# Editing a minibinder against a response regulator domain

The target is a response regulatory domain-containing protein from Sphingobacteriaceae, and the sequence shown may be just one domain of it.

Target sequence: MTAAKSQKKIAIFDDDDDILAICEYVLSEDGWEVRTFLECDNVVETVEAFSPDVIIMDNWIPKIGGIEATRQLKASAYNQIPVIYFSANRDVKQLAEQAGAETFLAKPFDVELLKQLVNDTVARFG

Starting binder, 64 residues: SPPATEGEIERAFDEMREILRERGYSARSIEAVTEAAEARAGPAAKRMPPAEVRRYLENLARKV

Backbone model:
């Protein structure tokens, strides 16, 4: 028996604990079930286990980096899950395109923009 | 060093909010970051020296 999927689940990959804590707080207050990850080496296995509706992927996340991690997801069975690429690099749009991510968010970020982008991304690509 | 007093903690949060304001954050966004920082670090801040509280909150304000 399969229940209709109505829960909002987000996975966030970033090696900065403070960024993860802020994102987790803000998105949980907005009704998201949030899981955070400090590494992305087993990203496909991680996504399989959690089944998120949207993923935030930091560019510099160890050990393989955000571009490779996103490419692995897009080559996997989970390629339909939208990815928001997250970077302080001023070329974040180009990096997101390179990785195959659906959208991007520049650091430093506005927390209200984060919430809006996450919701919009799921609505458009989920 | 002795732990930060409530006044020192409050002053450290004021400084964090001023940094966010200078960076162009709206009052609403500043409130959200403040609430998140209080939830994450509030209990621990009472056991930290005041310089450590200030350094933590300043770093946070520059990352988000």
């Amino acid at each position: 028996m399969t229940a209709a999927k109505s829960q909002k689940k987000i996975a966030i990959f970033d090696d900065d604990d403070d960024i993860l804590a802020i994102c987790e707080y803000v998105l949980s207050e907005d009704g998201w079930e949030v899981r955070t990850f400090l590494e992305c080496d087993n990203v496909v296995e991680t996504v399989e286990a959690f089944s998120p509706d949207v993923i935030i992927m930091d560019n510099w996340i160890p050990k393989i980096g955000g571009i490779e991690a996103t490419r692995q997801l897009k080559a996997s069975a989970y390629n339909q899950i939208p990815v928001i690429y997250f970077s302080a690099n001023r070329d974040v749009k180009q990096l997101a395109e390179q990785a195959g991510a659906e959208t991007f968010l520049a650091k430093p970020f506005d927390v209200e923009l984060l919430k809006q982008l996450v919701n919009d991304t799921v609505a458009r690509f989920g | 060093s002795p732990p930060a007093t409530e006044g020192e903690i409050e002053r450290a949060f004021d400084e964090m909010r001023e940094i966010l304001r200078e960076r162009g954050y709206s009052a609403r966004s500043i409130e959200a970051v403040t609430e998140a920082a209080e939830a994450r670090a509030g209990p621990a801040a009472k056991r930290m020296p005041p310089a450590e509280v200030r350094r933590y909150l300043e770093n946070l304000a520059r990352k988000v």

The target's site has a hydrophobic patch, including Ile19, Ile22, Tyr25, Pro108, Phe109 and Val111, with the acidic Asp16, Asp18, Asp110 and Glu112 and the basic Lys115 nearby. All structures and binding outcomes here are computed, not measured. Each mutant is built from the running best, initially the starting binder, and compared with it.

## 1. What happens with Ser29 to His and Val64 to Leu?

Predicted binding is much weaker. In the starting binder, Ser29 on helix 2 hydrogen-bonds to the target's Asp110, and the terminal Val64 rests against the target's Ile22 and Phe109. Both replacements are larger and may crowd the interface, but the mutant has no reliable modelled position in which to check.

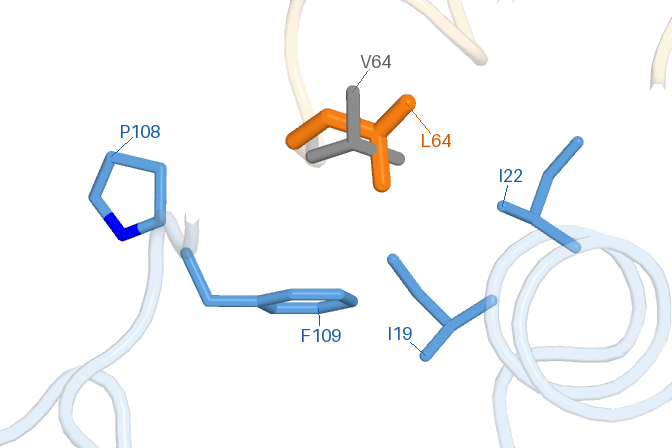
Val64 to Leu near the target's Ile22 and Phe109, with the old side chain gray, the new one orange and target residues blue. The close-ups each come from a single predicted structure, whose polar contacts are dashed; the text counts only contacts that most of the models share.

## 2. How do Leu60 to Ile and Lys63 to Val fare?

Computed binding goes down. On helix 3, Leu60 touches the target's Asp18 and Ile22, while Lys63 forms salt bridges with its Asp16 and Asp18. The mutant's placement is uncertain, but valine cannot pair with those acids, and both new residues are beta-branched, which helices tend to dislike.

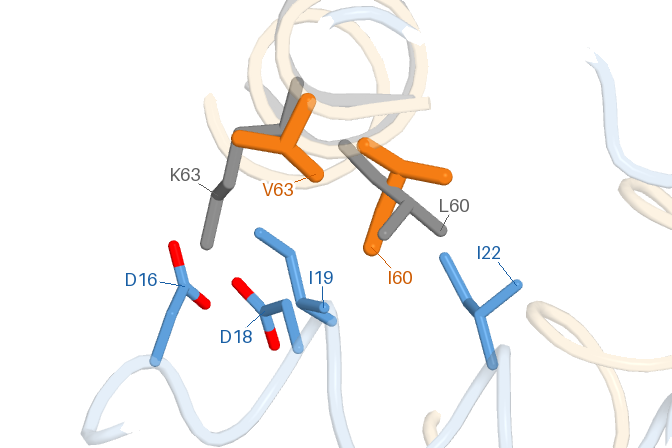
Lys63 to Val and Leu60 to Ile beside the target's Asp16, Asp18, Ile19 and Ile22.

## 3. What about Tyr56 to His with Val64 to Ser?

The pair is predicted to be very harmful. Tyr56 on helix 3 lies against the target's Asp18 and hydrogen-bonds to it. Histidine may be too short to do the same, and serine gives up valine's hydrophobic surface. With no dependable bound structure, either could be responsible.

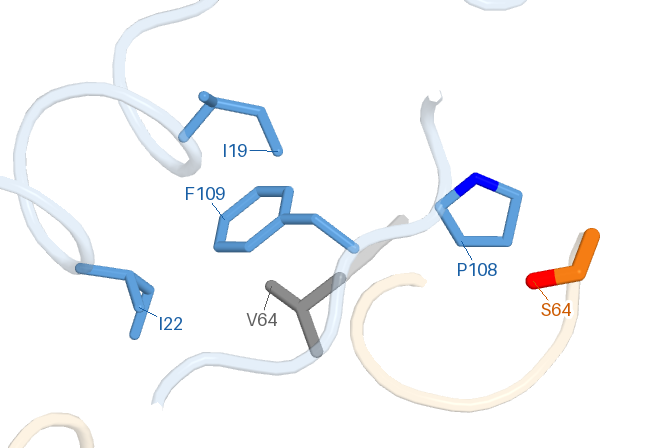
Val64 to Ser, laid onto the earlier design's pose, near the target's Ile19, Ile22 and Phe109.

## 4. What comes of Tyr25 to Gln and Glu35 to Arg?

Predicted binding is stronger, and this mutant becomes the running best. In the binder's loop, Gln25 keeps the hydrogen bond to the backbone of the target's Phe109 and the contact with Asp110, though it no longer leans on Phe109. On helix 2, Arg35 still touches the target's Tyr25 and adds a salt bridge to its Glu29. Trading an acid for a base plausibly suits this acidic surface, although neither edit is tested alone.

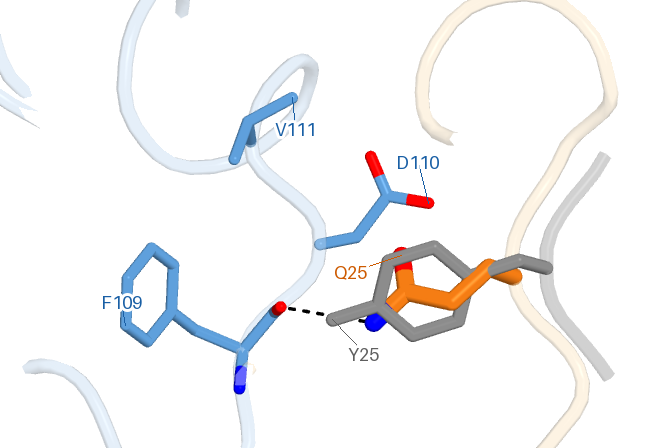
Binder Tyr25 to Gln beside the target's Phe109, Asp110 and Val111.

## 5. How does the design take Arg28 to Phe and Val64 to Tyr?

Computed binding drops sharply. Arg28 on helix 2 forms a salt bridge with the target's Glu112, despite sitting near its like-charged Lys115. Phenylalanine cannot make that bridge, and tyrosine may be too bulky for Val64's place by the target's Ile22 and Phe109. Both ideas are inferences, since the mutant cannot be placed with confidence.

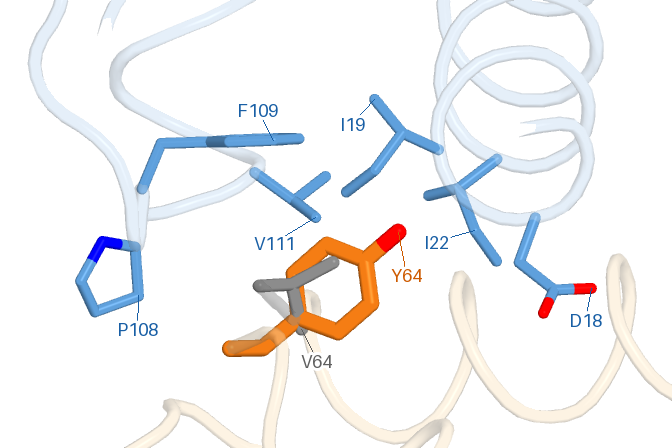
Val64 to Tyr among the target's Ile19, Ile22, Pro108 and Phe109.

## 6. What do Arg40 to His and Lys63 to Arg do?

Computed binding goes up, so both edits are carried forward. On helix 2, His40 replaces a salt bridge to the target's Asp18 with a hydrogen bond and keeps contact with its Ala21. Arg63 preserves the salt bridges to the target's Asp16 and Asp18. Arginine's broad charged tip may suit those neighbouring acids, and histidine may ease the crowding of positive charge around Asp18.

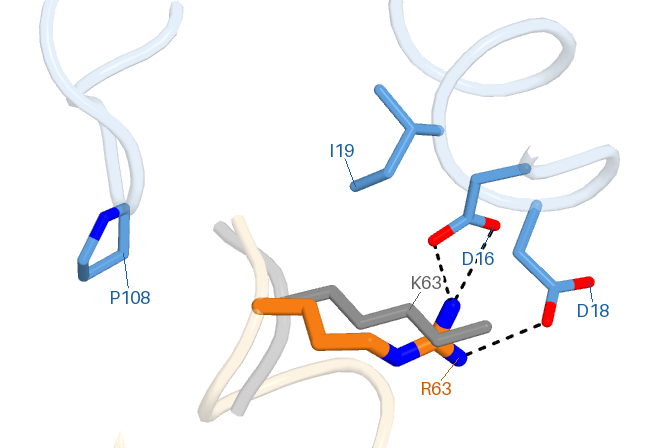
Lys63 to Arg beside the target's Asp16, Asp18 and Ile19.

## 7. Where do Tyr56 to Lys and Leu60 to Arg lead?

Predicted binding is far weaker. Arg60 still touches the target's Ile22 and gains a salt bridge to Asp18, but Lys56 loses tyrosine's hold on that aspartate and finds no lasting partner. Elsewhere, the binder's Arg23 and Ser29 lose contacts with the target's Pro108 and Asp110, and its Val33 moves from the target's Val111 to Ile22. An added salt bridge seems poor compensation for a disturbed fit.

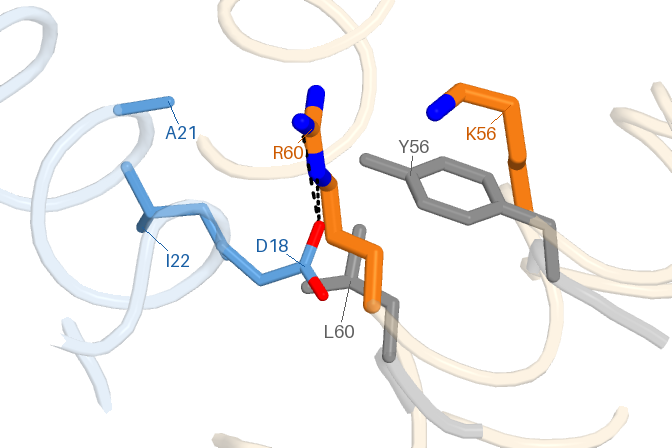
Leu60 to Arg and Tyr56 to Lys near the target's Asp18, Ala21 and Ile22.

## 8. What is the effect of Arg23 to Glu and Ala36 to Leu?

These edits are predicted to be strongly harmful. Arg23 on helix 1 touches the target's Pro108, and Ala36 on helix 2 nestles against its Ile22 and Tyr25. No trustworthy complex emerges. Glutamate may be repelled by the acidic site, or leucine may need more room than alanine's spot offers.

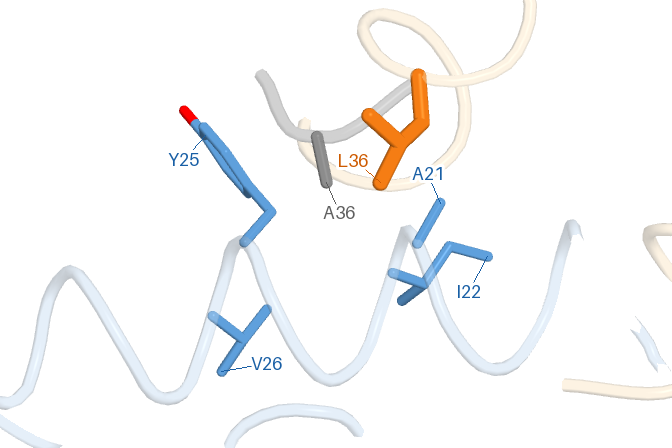
Ala36 to Leu facing the target's Ala21, Ile22, Tyr25 and Val26.

## 9. How do Leu60 to Val and Arg63 to Lys compare?

Predicted binding is weaker. Val60 still reaches the target's Ile22, and Lys63 still bridges Asp16 and Asp18. However, the binder's His40 loses its hydrogen bond to Asp18, and its Ser29 loses one to the backbone of the target's Val111. These conservative swaps may shift the binder subtly, with the blame impossible to divide.

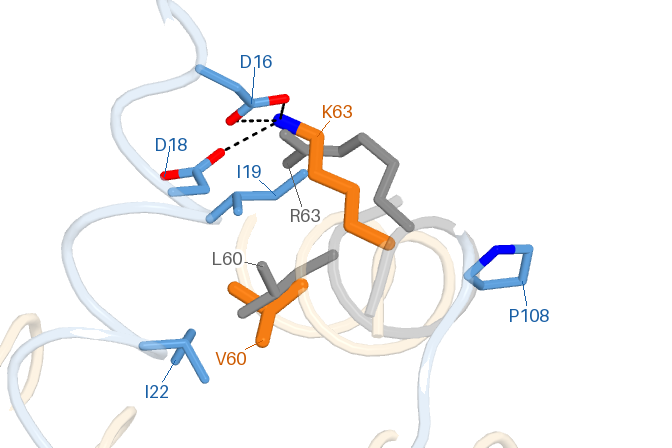
Arg63 to Lys and Leu60 to Val beside the target's Asp16, Asp18 and Ile22.

## 10. What follows from Ala32 to Ser and Val64 to Ser?

Computed binding falls steeply. On helix 2, Ser32 gains a hydrogen bond to the target's Glu112, where alanine only grazes the surface. Ser64, though, gives up valine's fit against the target's Ile22 and Phe109, leaving only glancing contact. The lost hydrophobic contact probably outweighs the polar gain.

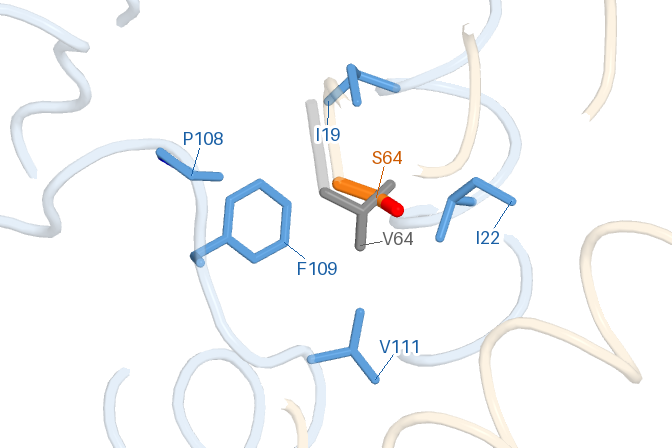
Val64 to Ser near the target's Ile19, Ile22, Pro108 and Phe109.

## 11. What about Gln25 to Tyr with Ala36 to Ser?

Predicted binding is much weaker, and the binder's position becomes uncertain. Tyrosine at binder position 25 makes the same backbone hydrogen bond as glutamine in the starting design, which throws suspicion on Ser36. Its hydroxyl may sit badly against the target's Ile22 and Tyr25, though this mutant does not isolate it.

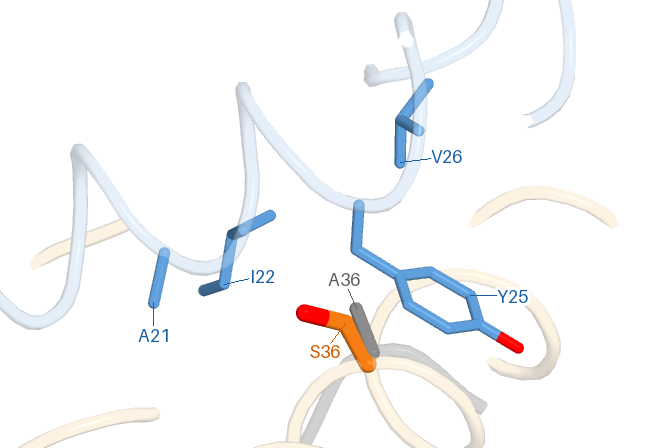
Ala36 to Ser facing the target's Ile22, Tyr25 and Val26.

## 12. How do Gly7 to Glu and Gln25 to Val turn out?

Together they are predicted to be harmless, with no clear gain, and neither is kept. Position 7 on helix 1 has no steady contact before or after. Val25 loses the hydrogen bond to the target's Phe109 backbone and only brushes Asp110. That bond appears dispensable, unless Glu7 compensates indirectly.

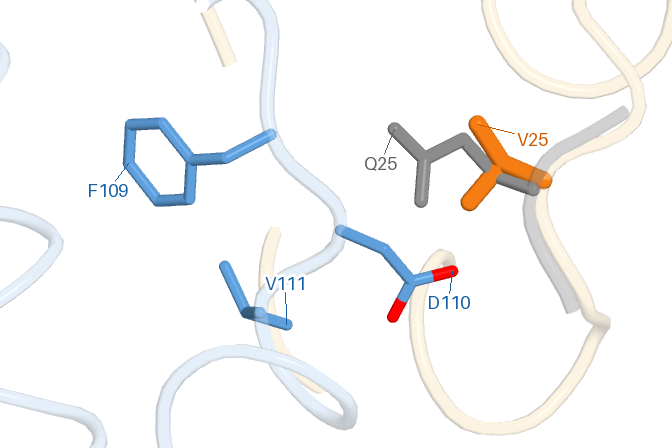
Gln25 to Val beside the target's Phe109, Asp110 and Val111.

## 13. What happens with Ser26 to Lys and Ala37 to Asn?

Computed binding goes down a long way. Ser26 in the loop skims the target's Asp110 and Glu112, and lysine forms a salt bridge with neither. Asn37 on helix 2 loses alanine's faint touch on the target's Ile22. The binder's Ser29 and Val33 also lose contacts with the target's Val111. The edited residues' own contacts explain little, so helix 2 may have shifted.

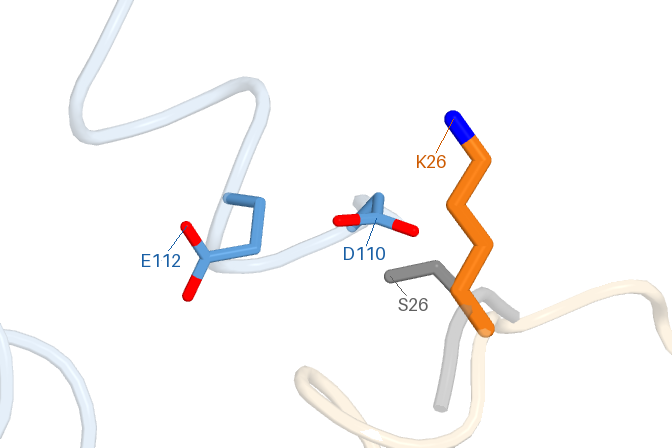
Ser26 to Lys near the target's Asp110 and Glu112.

## 14. What do Ala32 to Glu and Ala45 to Leu bring?

The pair is predicted to be helpful and joins the running best. Where alanine makes only light contact, Glu32 lies against the target's Val111 and forms a salt bridge with Lys115. This may outweigh its closeness to the target's like-charged Glu112 and the loss of binder Ser29's bond to the Val111 backbone. Position 45 on helix 2 has no steady target contact either way, but an indirect contribution remains possible.

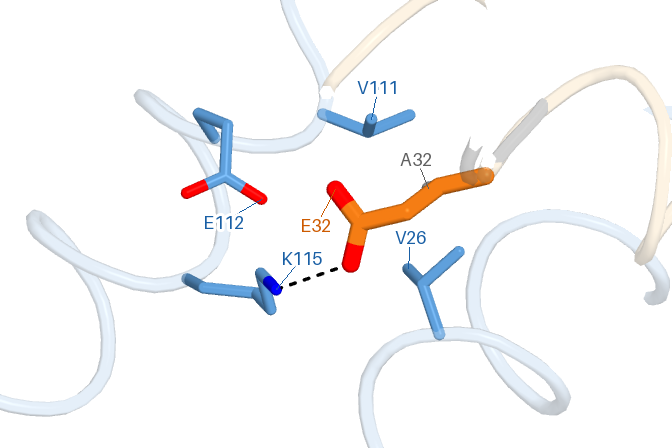
Ala32 to Glu among the target's Val111, Glu112 and Lys115.

## 15. How do Glu32 to Phe and Val64 to Thr fare?

Predicted binding weakens greatly. Phe32 leaves the target's Val111 and Lys115 for its Val26 and Glu29, giving up the salt bridge. Thr64 touches the target's Ile22 in place of Phe109. Threonine has valine's shape but carries a hydroxyl, so added polarity here could matter alongside the lost charge pair.

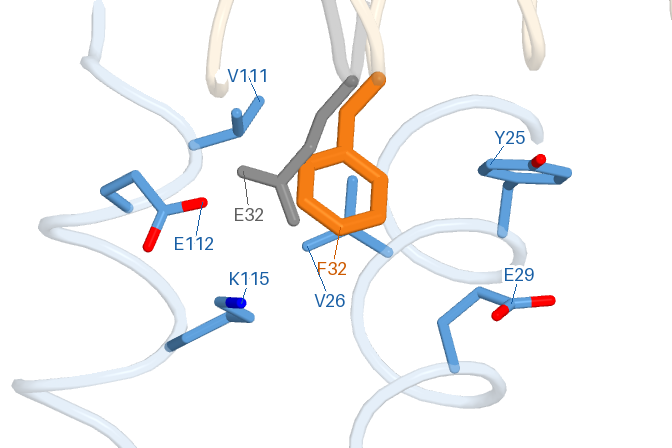
Glu32 to Phe near the target's Val26, Glu29, Val111 and Lys115.

## 16. What comes of Glu32 to Arg and Val64 to Arg?

Computed binding is far lower, and the mutant has no well-defined place on the target. Arg32 would put positive charge where glutamate pairs with the target's Lys115. Arg64 would bring a long, charged side chain to valine's hydrophobic contact with the target's Phe109. Either mismatch could contribute.

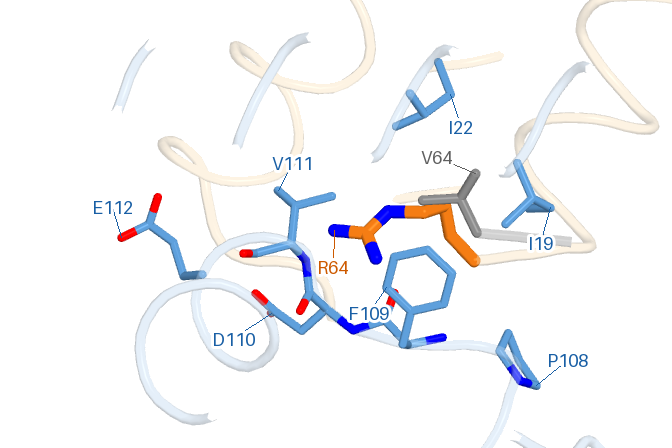
Val64 to Arg, laid onto the earlier design's pose, near the target's Ile22, Pro108 and Phe109.

## What does this target want from a binder?

The best design overall is mutant 14, with a confidently modelled interface and far stronger predicted binding than the start. It carries Tyr25 to Gln, Ala32 to Glu, Glu35 to Arg, Arg40 to His, Ala45 to Leu and Lys63 to Arg.

Final binder: SPPATEGEIERAFDEMREILRERGQSARSIEEVTRAAEAHAGPALKRMPPAEVRRYLENLARRV

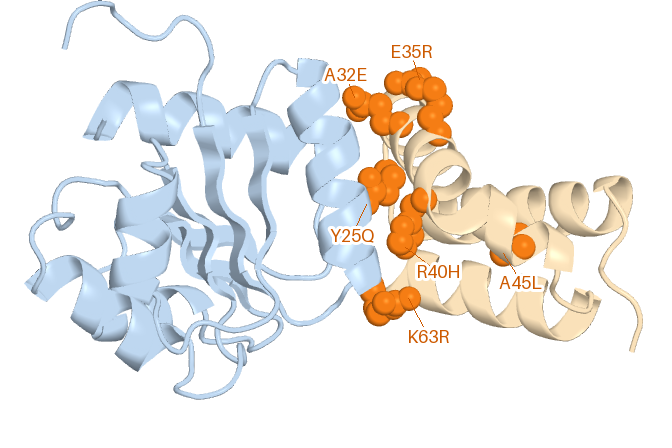
The whole final complex, with the target pale blue, the binder pale orange and side chains that differ from the start as orange spheres.

The predictions favor compact hydrophobic side chains on the target's hydrophobic patch: binder Val33 against Val111, Ala36 against Ile22 and Tyr25, Leu60 against Ile22, and Val64 against Phe109. Every mutant that changes Ala36 or Val64, whether to something larger or more polar, suffers a large predicted loss, although each also carries another edit.

Around that patch, they favor matched polar partners. The binder's His40 and Tyr56 hydrogen-bond to the target's Asp18, Arg63 bridges Asp16 and Asp18, and Ser29 bonds to Asp110. The binder's Arg28 and Glu32 pair with the target's Glu112 and Lys115, respectively. Arginine also appears to suit binder position 35, beside the target's Tyr25, while binder position 25 looks more tolerant.

The predictions argue against stripping those charge pairs, replacing Leu60 with a beta-branched residue, or adding a hydrogen bond or salt bridge at the expense of the close hydrophobic fit.